Mutating a nanobody against Clostridium FliT

Target, the flagellar protein FliT (possibly a single domain): MIKEYLLKYKGLTEAIIVNIKNDLDAETLMQKRGEILVKLLEDTSFNKQEIKNTYIRLSLESLDKILKEEINNARERNKEAIKEMKLRKNANSAYVKNINSINIFNKKI

Starting nanobody: EVQLVESGGGLVQAGGSLRLSCVASGITFSEDTMAWYRQPPGNERDWVATIKKDYSSYADSVKGRFTVSRDNAKNTLYLQMNSLEPEDTATYYCWDIERDIWGQGTLVTVSS

Computed backbone of the complex, before any changes:
Amino acid sequence: MIKEYLLKYKGLTEAIIVNIKNDLDAETLMQKRGEILVKLLEDTSFNKQEIKNTYIRLSLESLDKILKEEINNARERNKEAIKEMKLRKNANSAYVKNINSINIFNKKI
Amino acid sequence: EVQLVESGGGLVQAGGSLRLSCVASGITFSEDTMAWYRQPPGNERDWVATIKKDYSSYADSVKGRFTVSRDNAKNTLYLQMNSLEPEDTATYYCWDIERDIWGQGTLVTVSS
């Protein structure tokens, strides 16, 4: 039971990593992953030391670290996209009008 | 009833190719995150490939040799396996991750 839940946790984490790396929605998968943790922590029939031992044996700490890294990488990609959108917006307002005026002038002369 | 059924496994020599199929019945999985996993003899299930929409990703050990795809009209997930190695010997499972449904698996044996 503990092993089956943590193997599912592992599979969900791997799938979330794929979706995050490709800027795809992972909200449902993250919710399902969280539900497994709640189940393991709230059901007093589960031995907490066995949960910890199985977590270590399945190398879930390293996998969780990879997920945290990929979430941070996605945040950095979002910052770059926002920065580029601001540069294009400025180009459409001030710089594009200036460049177009210069181009029109050059064509008429 | 909702089922996933894998097929296409078998015995193949190293360097050979196989195409696995995973047919879904009772559901339409066109928007679901789907995956292939494999379980080598005596080991835990390991990730092979994941697909959502037109985006796919692969484990390093299979990258460049395996291709995951789907045919939504046939409600079928595929795994094309090329340049097979003995280390690819495993039972291969498809998984609809969002519905939490596994197939029963198809055995692939790669002989040297």

The site was a mostly helical surface. It offered the target's charged Lys3, Lys8, Glu14 and Lys32, its nonpolar Gly11, Ala15 and Val18, its polar Asn19 and Asn22, and its loop residue Leu24. Every structure and outcome here came from computation, and nothing was measured. Numbering runs sequentially along each chain, without an antibody scheme, and residues are the binder's unless marked as the target's. Each variant was built on the current lead, the best design up to that point.

1. Ser57→Val/Trp95→Gln/Ile97→Asn replaced a CDR2 residue resting on target Val18 and two CDR3 residues covering target Gly11 and Ala15. The predicted effect was a looser hold, so the starting design stayed. No reliable pose emerged. Losing nonpolar surface in CDR3 may have hurt, but no single mutation could be blamed.

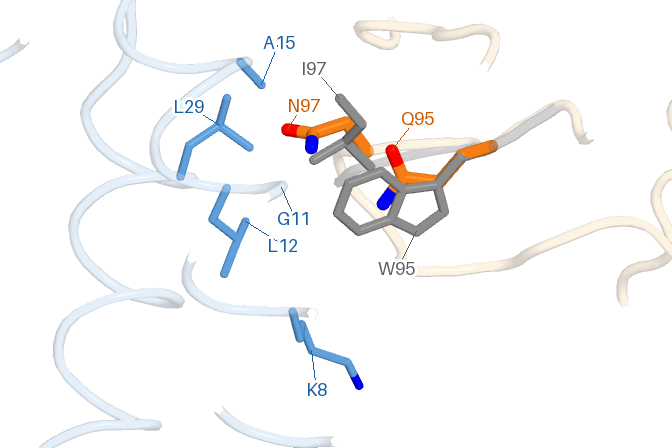
Ile97→Asn/Trp95→Gln on the earlier pose, with old side chains gray, new ones orange, and target Lys8, Gly11, Leu12, Ala15 and Leu29 blue. Here and below, any dashes link polar atoms that lie close in one sampled model; the description keeps to bonds found in a majority of the models.

2. Tyr55→Met removed a CDR2 ring lying against target Asn22 and Leu24. This variant was expected to bind far more avidly and became the current lead. Met55 only grazed target Leu24 and Asp25, but the binder shifted. Framework Asp46 gained a salt bridge to target Lys10, and Tyr37 and Trp47 settled against target Gly11, although Tyr37 lost its hydrogen bond to target Glu14. The benefit probably came from this repositioning.

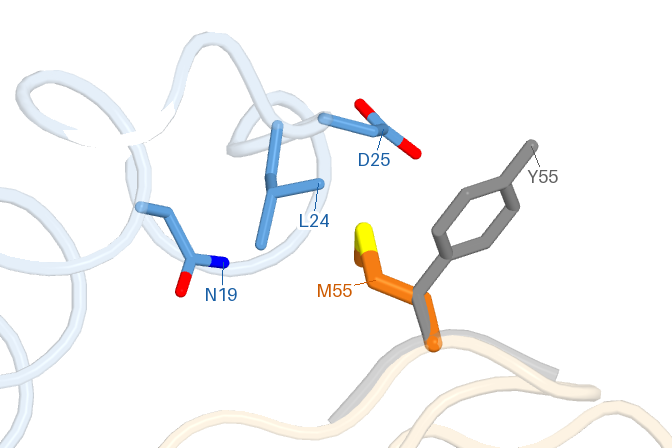
Tyr55→Met on the new pose, near target Asn19, Leu24 and Asp25.

3. Thr33→Asn/Met55→Tyr/Ser57→Arg changed two lightly engaged residues, Thr33 by target Thr28 and Leu29 and Met55 by target Leu24, plus a serine that touched target Val18 and hydrogen-bonded to target Asn19. Predicted affinity was higher, and all three mutations were kept. In another shifted pose, Asn33 in CDR1 met target Ala15 and bonded to target Asn19, while Tyr55 regained its original partners. Arg57 formed a salt bridge with target Glu14 and lay along target Ile17 and Val18, despite the like charge of target Lys21 nearby. Tyr37 bonded to the backbone of target Leu7 and Gly11. Arginine's long stem and charged tip plausibly suited a nonpolar patch beside an acid, though its share was not isolated.

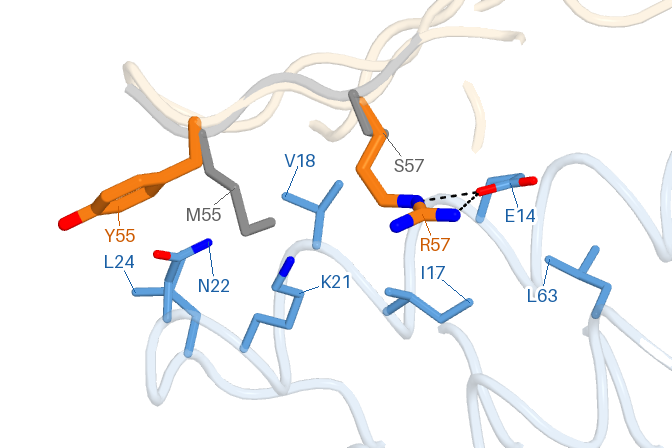
Ser57→Arg/Met55→Tyr on the new pose, near target Glu14, Ile17, Val18, Lys21, Asn22 and Leu24.

4. Asn33→Met/Thr50→Arg/Trp95→Gly altered two residues touching target Ala15 and the ring against target Lys8 and Gly11. The modelled binder bound far less readily, and the current lead stood. The pose moved, Met33 lacked the bond to target Asn19, Gly95 made no lasting contact, and Tyr37 lost its backbone bonds. Arg50 paired with target Glu14 but also approached the positive target Lys10. Any of these changes could have contributed.

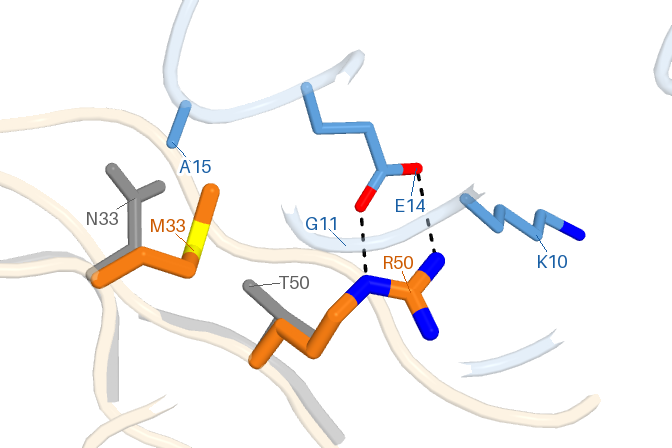
Thr50→Arg/Asn33→Met on the new pose, near target Lys10, Gly11, Glu14 and Ala15.

5. Thr50→Arg alone replaced the small CDR2 residue against target Ala15. According to the prediction, it made the binder far worse at holding the target, and it was dropped. No dependable pose was found. Arginine was probably too large for a position so close to the helix.

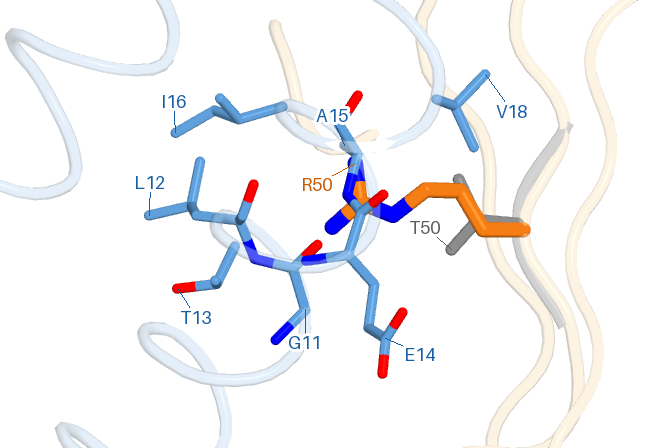
Thr50→Arg on the earlier pose, near target Gly11, Glu14, Ala15 and Val18.

6. Glu31→Asp shortened a CDR1 acid that had no stable target contact. The computed hold was about as tight as before, and the current lead stayed. Asp31 kept the charge and likewise found no partner.

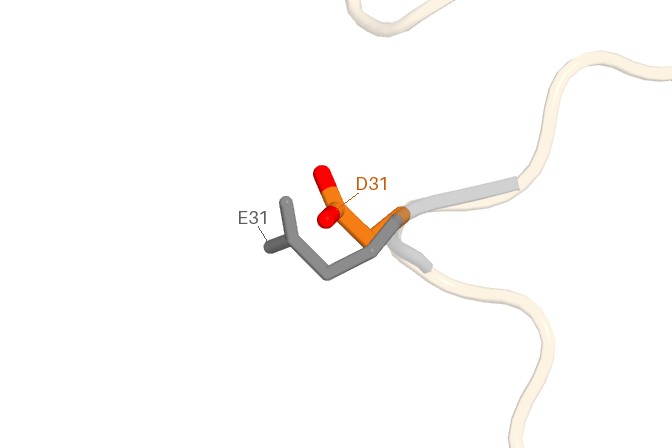
Glu31→Asp, with no target residue close enough to draw.

7. Ser56→Ile/Arg57→Phe/Ile97→Leu changed a serine grazing target Val18, the arginine paired with target Glu14, and an isoleucine on target Leu12. The variant was expected to bind far less avidly and was set aside. Leu97 kept its contact, Ile56 had no steady one, and Phe57 touched target Val18 and Asn22. Losing the salt bridge and Tyr37's bonds to the target backbone was a likely cost.

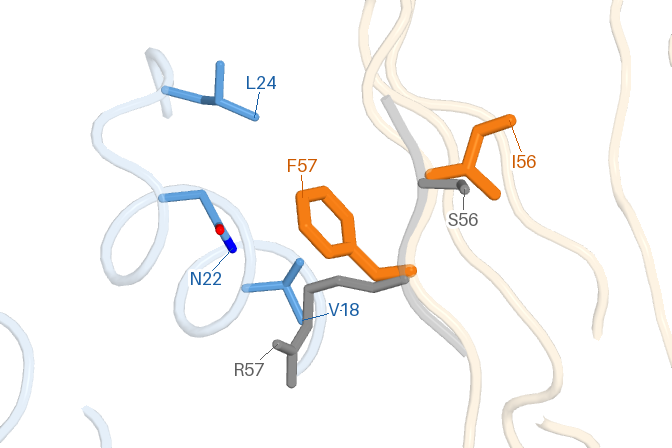
Arg57→Phe/Ser56→Ile on the new pose, near target Val18, Asn22 and Leu24.

8. Glu31→Asp/Asp54→Glu exchanged two acids, neither in steady contact with the target. Predicted affinity was higher, and this became the current lead. Neither new residue engaged the target. Thr50 moved from target Ala15 to target Glu14, and Glu98 left target Leu29, but these contacts did not explain the gain. Since Glu31→Asp alone had been neutral, Asp54→Glu or the combination presumably mattered.

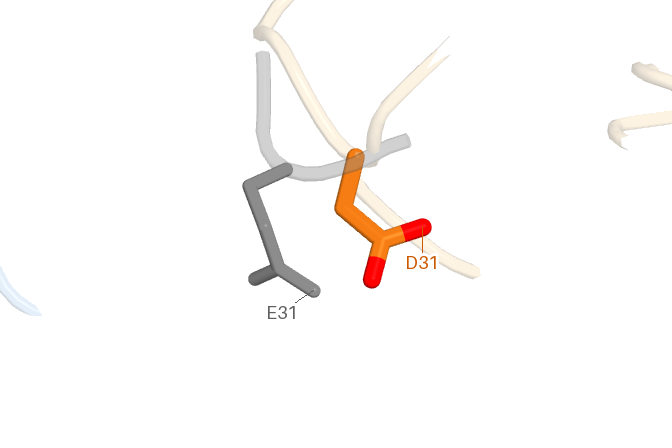
Glu31→Asp, with no target residue within drawing range.

9. Asn33→Phe/Arg57→Ser/Glu98→Asp altered the partners of target Asn19, Glu14 and Lys32, respectively. The modelled binder bound far less readily, so none was kept. Phe33 lay against target Thr28 and Leu29, Ser57 took over the bond to target Asn19, and Asp98 preserved the backbone hydrogen bond with target Lys32. The missing salt bridge and the bulk at position 33 were the likelier causes.

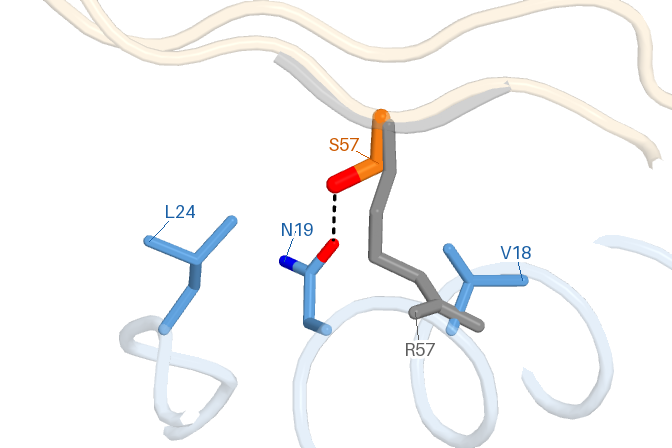
Arg57→Ser on the new pose, near target Val18, Asn19 and Leu24.

10. Ser56→Ile/Ile97→Trp enlarged residues that brushed target Val18 and rested on target Leu12. The prediction made this binder far worse at holding the target, and the current lead remained. Crowding was plausible, but there was no trustworthy pose to show it.

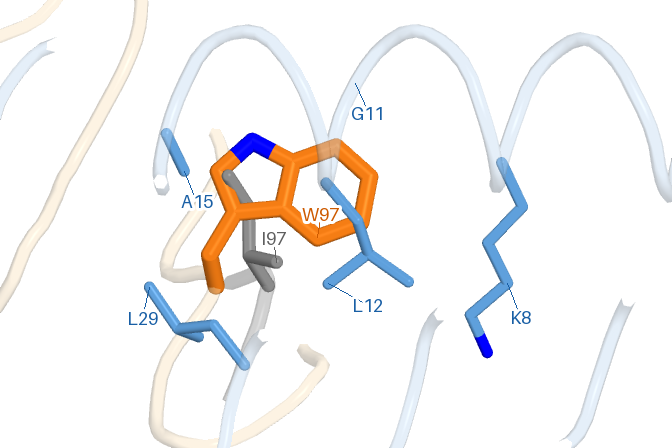
Ile97→Trp near target Lys8, Gly11, Leu12, Ala15 and Leu29.

11. Asp100→Ser removed the CDR3 acid paired with target Lys8. The predicted effect was a looser hold, and the aspartate stayed. Ser100 still hydrogen-bonded to that lysine, but Trp102 lost contact with it. A neutral hydroxyl apparently could not replace the attraction between opposite charges.

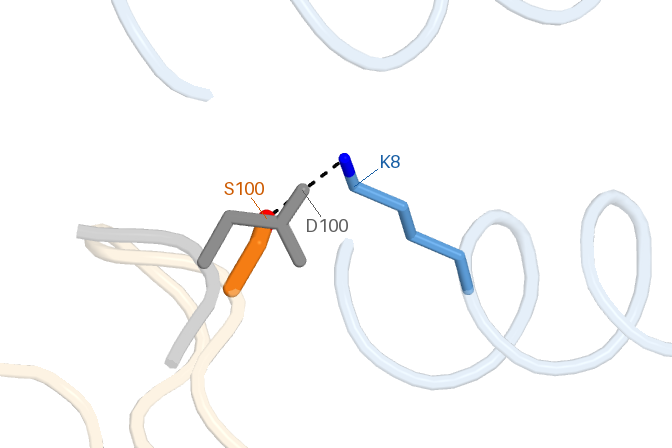
Asp100→Ser beside target Lys8.

12. Asn33→His replaced the amide that touched target Ala15 and bonded to target Asn19. The variant was expected to bind less avidly and was not kept. His33 retained both contacts and added a bond to the backbone of target Ala15, while Thr50 left target Glu14. The contacts gave no clear explanation, though the larger ring may have fitted less comfortably.

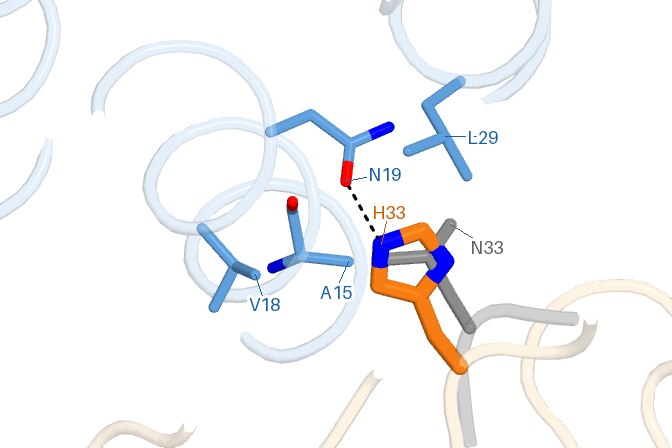
Asn33→His near target Ala15, Val18, Asn19 and Leu29.

13. Ser56→Thr/Arg57→Ser changed the serine skimming target Val18 and the arginine spanning target Glu14, Ile17 and Val18. Computed affinity was lower, leaving the current lead in place. Thr56 behaved much like serine, whereas Ser57 scarcely reached target Glu14 and Val18. That suggested the loss of arginine's charge and reach was the main cost.

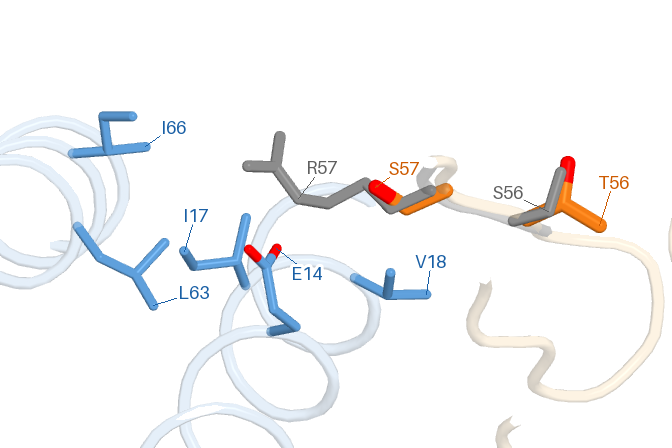
Arg57→Ser/Ser56→Thr near target Glu14, Ile17 and Val18.

14. Phe29→Ile/Lys53→Leu/Glu98→Asp changed a residue without steady contact, one on target Leu24, and one sharing a backbone bond with target Lys32. The modelled binder bound about as readily as before, and the mutations were not carried forward. Both contacts survived, although Asn33 lost its bond to target Asn19. Leucine could probably stand in for lysine's nonpolar stem, and the backbone bond tolerated a shorter acid.

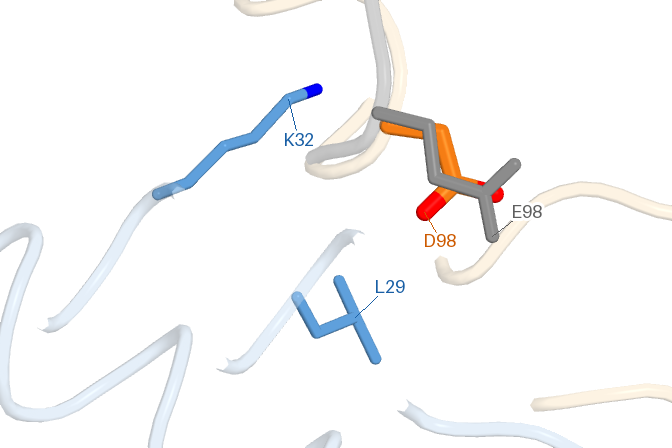
Glu98→Asp near target Leu29 and Lys32.

15. Thr50→Leu/Lys52→Val/Lys53→Phe replaced the threonine on target Glu14 and two lysines on target Leu24. According to the prediction, the binder became far worse at holding the target, and the variant was discarded. Leu50 touched target Glu14, Ala15 and Val18, Val52 met target Val18, and Phe53 stayed on target Leu24, but Trp95 left target Gly11. Bulk at position 50 may again have interfered, though two positive charges were also lost.

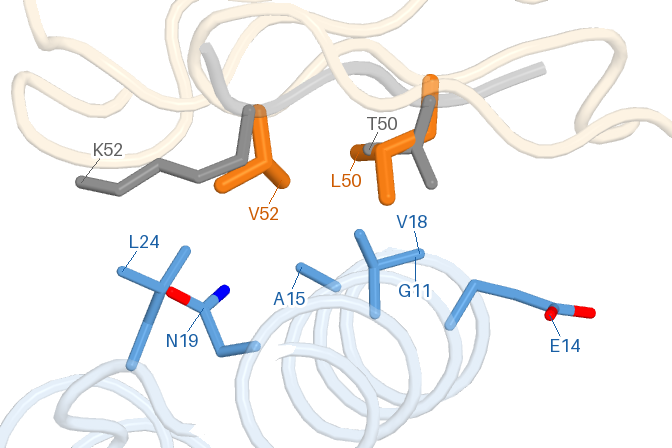
Thr50→Leu/Lys52→Val near target Gly11, Glu14, Ala15, Val18 and Leu24.

16. Arg57→Ile/Ile97→Tyr replaced the partners of target Glu14 and Leu12. The predicted hold was far looser, and the current lead stood. Tyr97 spread over target Gly11, Leu12 and Ala15 and bonded to the glycine's backbone. Ile57 kept only target Val18, and Trp47 left target Lys10. The added contacts apparently did not make up for those lost, including the salt bridge.

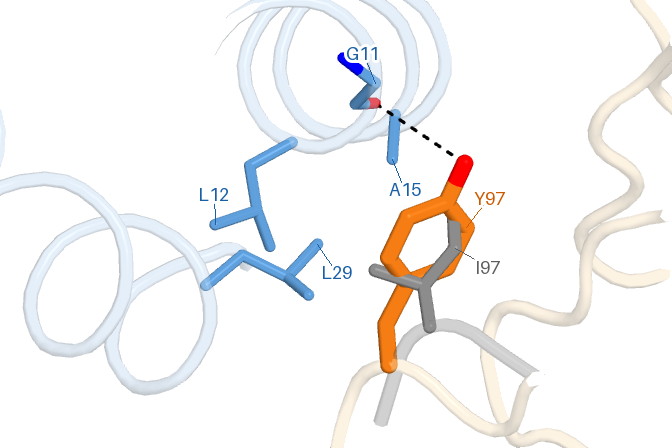
Ile97→Tyr near target Gly11, Leu12, Ala15 and Leu29.

The best design was variant 8, carrying Glu31→Asp/Thr33→Asn/Asp54→Glu/Ser57→Arg relative to the start. It was predicted to bind far better than the starting nanobody, with a confidently modelled interface.

Final sequence: EVQLVESGGGLVQAGGSLRLSCVASGITFSDDNMAWYRQPPGNERDWVATIKKEYSRYADSVKGRFTVSRDNAKNTLYLQMNSLEPEDTATYYCWDIERDIWGQGTLVTVSS

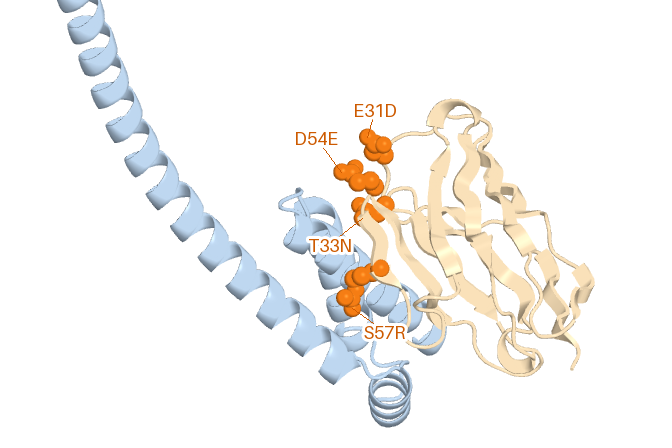
The final complex, with the target pale blue, the binder pale orange, and side chains differing from the start as orange spheres.

For this target, the predictions favored complementary charges around a closely fitted helix. That meant Arg57 reaching target Glu14 across target Ile17 and Val18, Asp100 pairing with target Lys8, and framework Asp46 and Glu44 pairing with target Lys10 and the target's own Arg57. Against the helix, they favored the compact, polar Asn33 and Thr50. Tyr37, Trp47, Trp95, Ile97 and Trp102 covered the stretch from target Leu7 to Glu14, while Lys52, Lys53 and Tyr55 gathered around target Leu24.

Single mutations argued against arginine at binder position 50, histidine at 33 and serine at 100. Every variant that replaced the binder's Arg57, Trp95, Ile97 or Ser56 also lost predicted affinity, although those changes always came in combination. Overall, the predictions favored keeping the salt bridges and avoiding extra bulk against the helix, even where that bulk added contacts.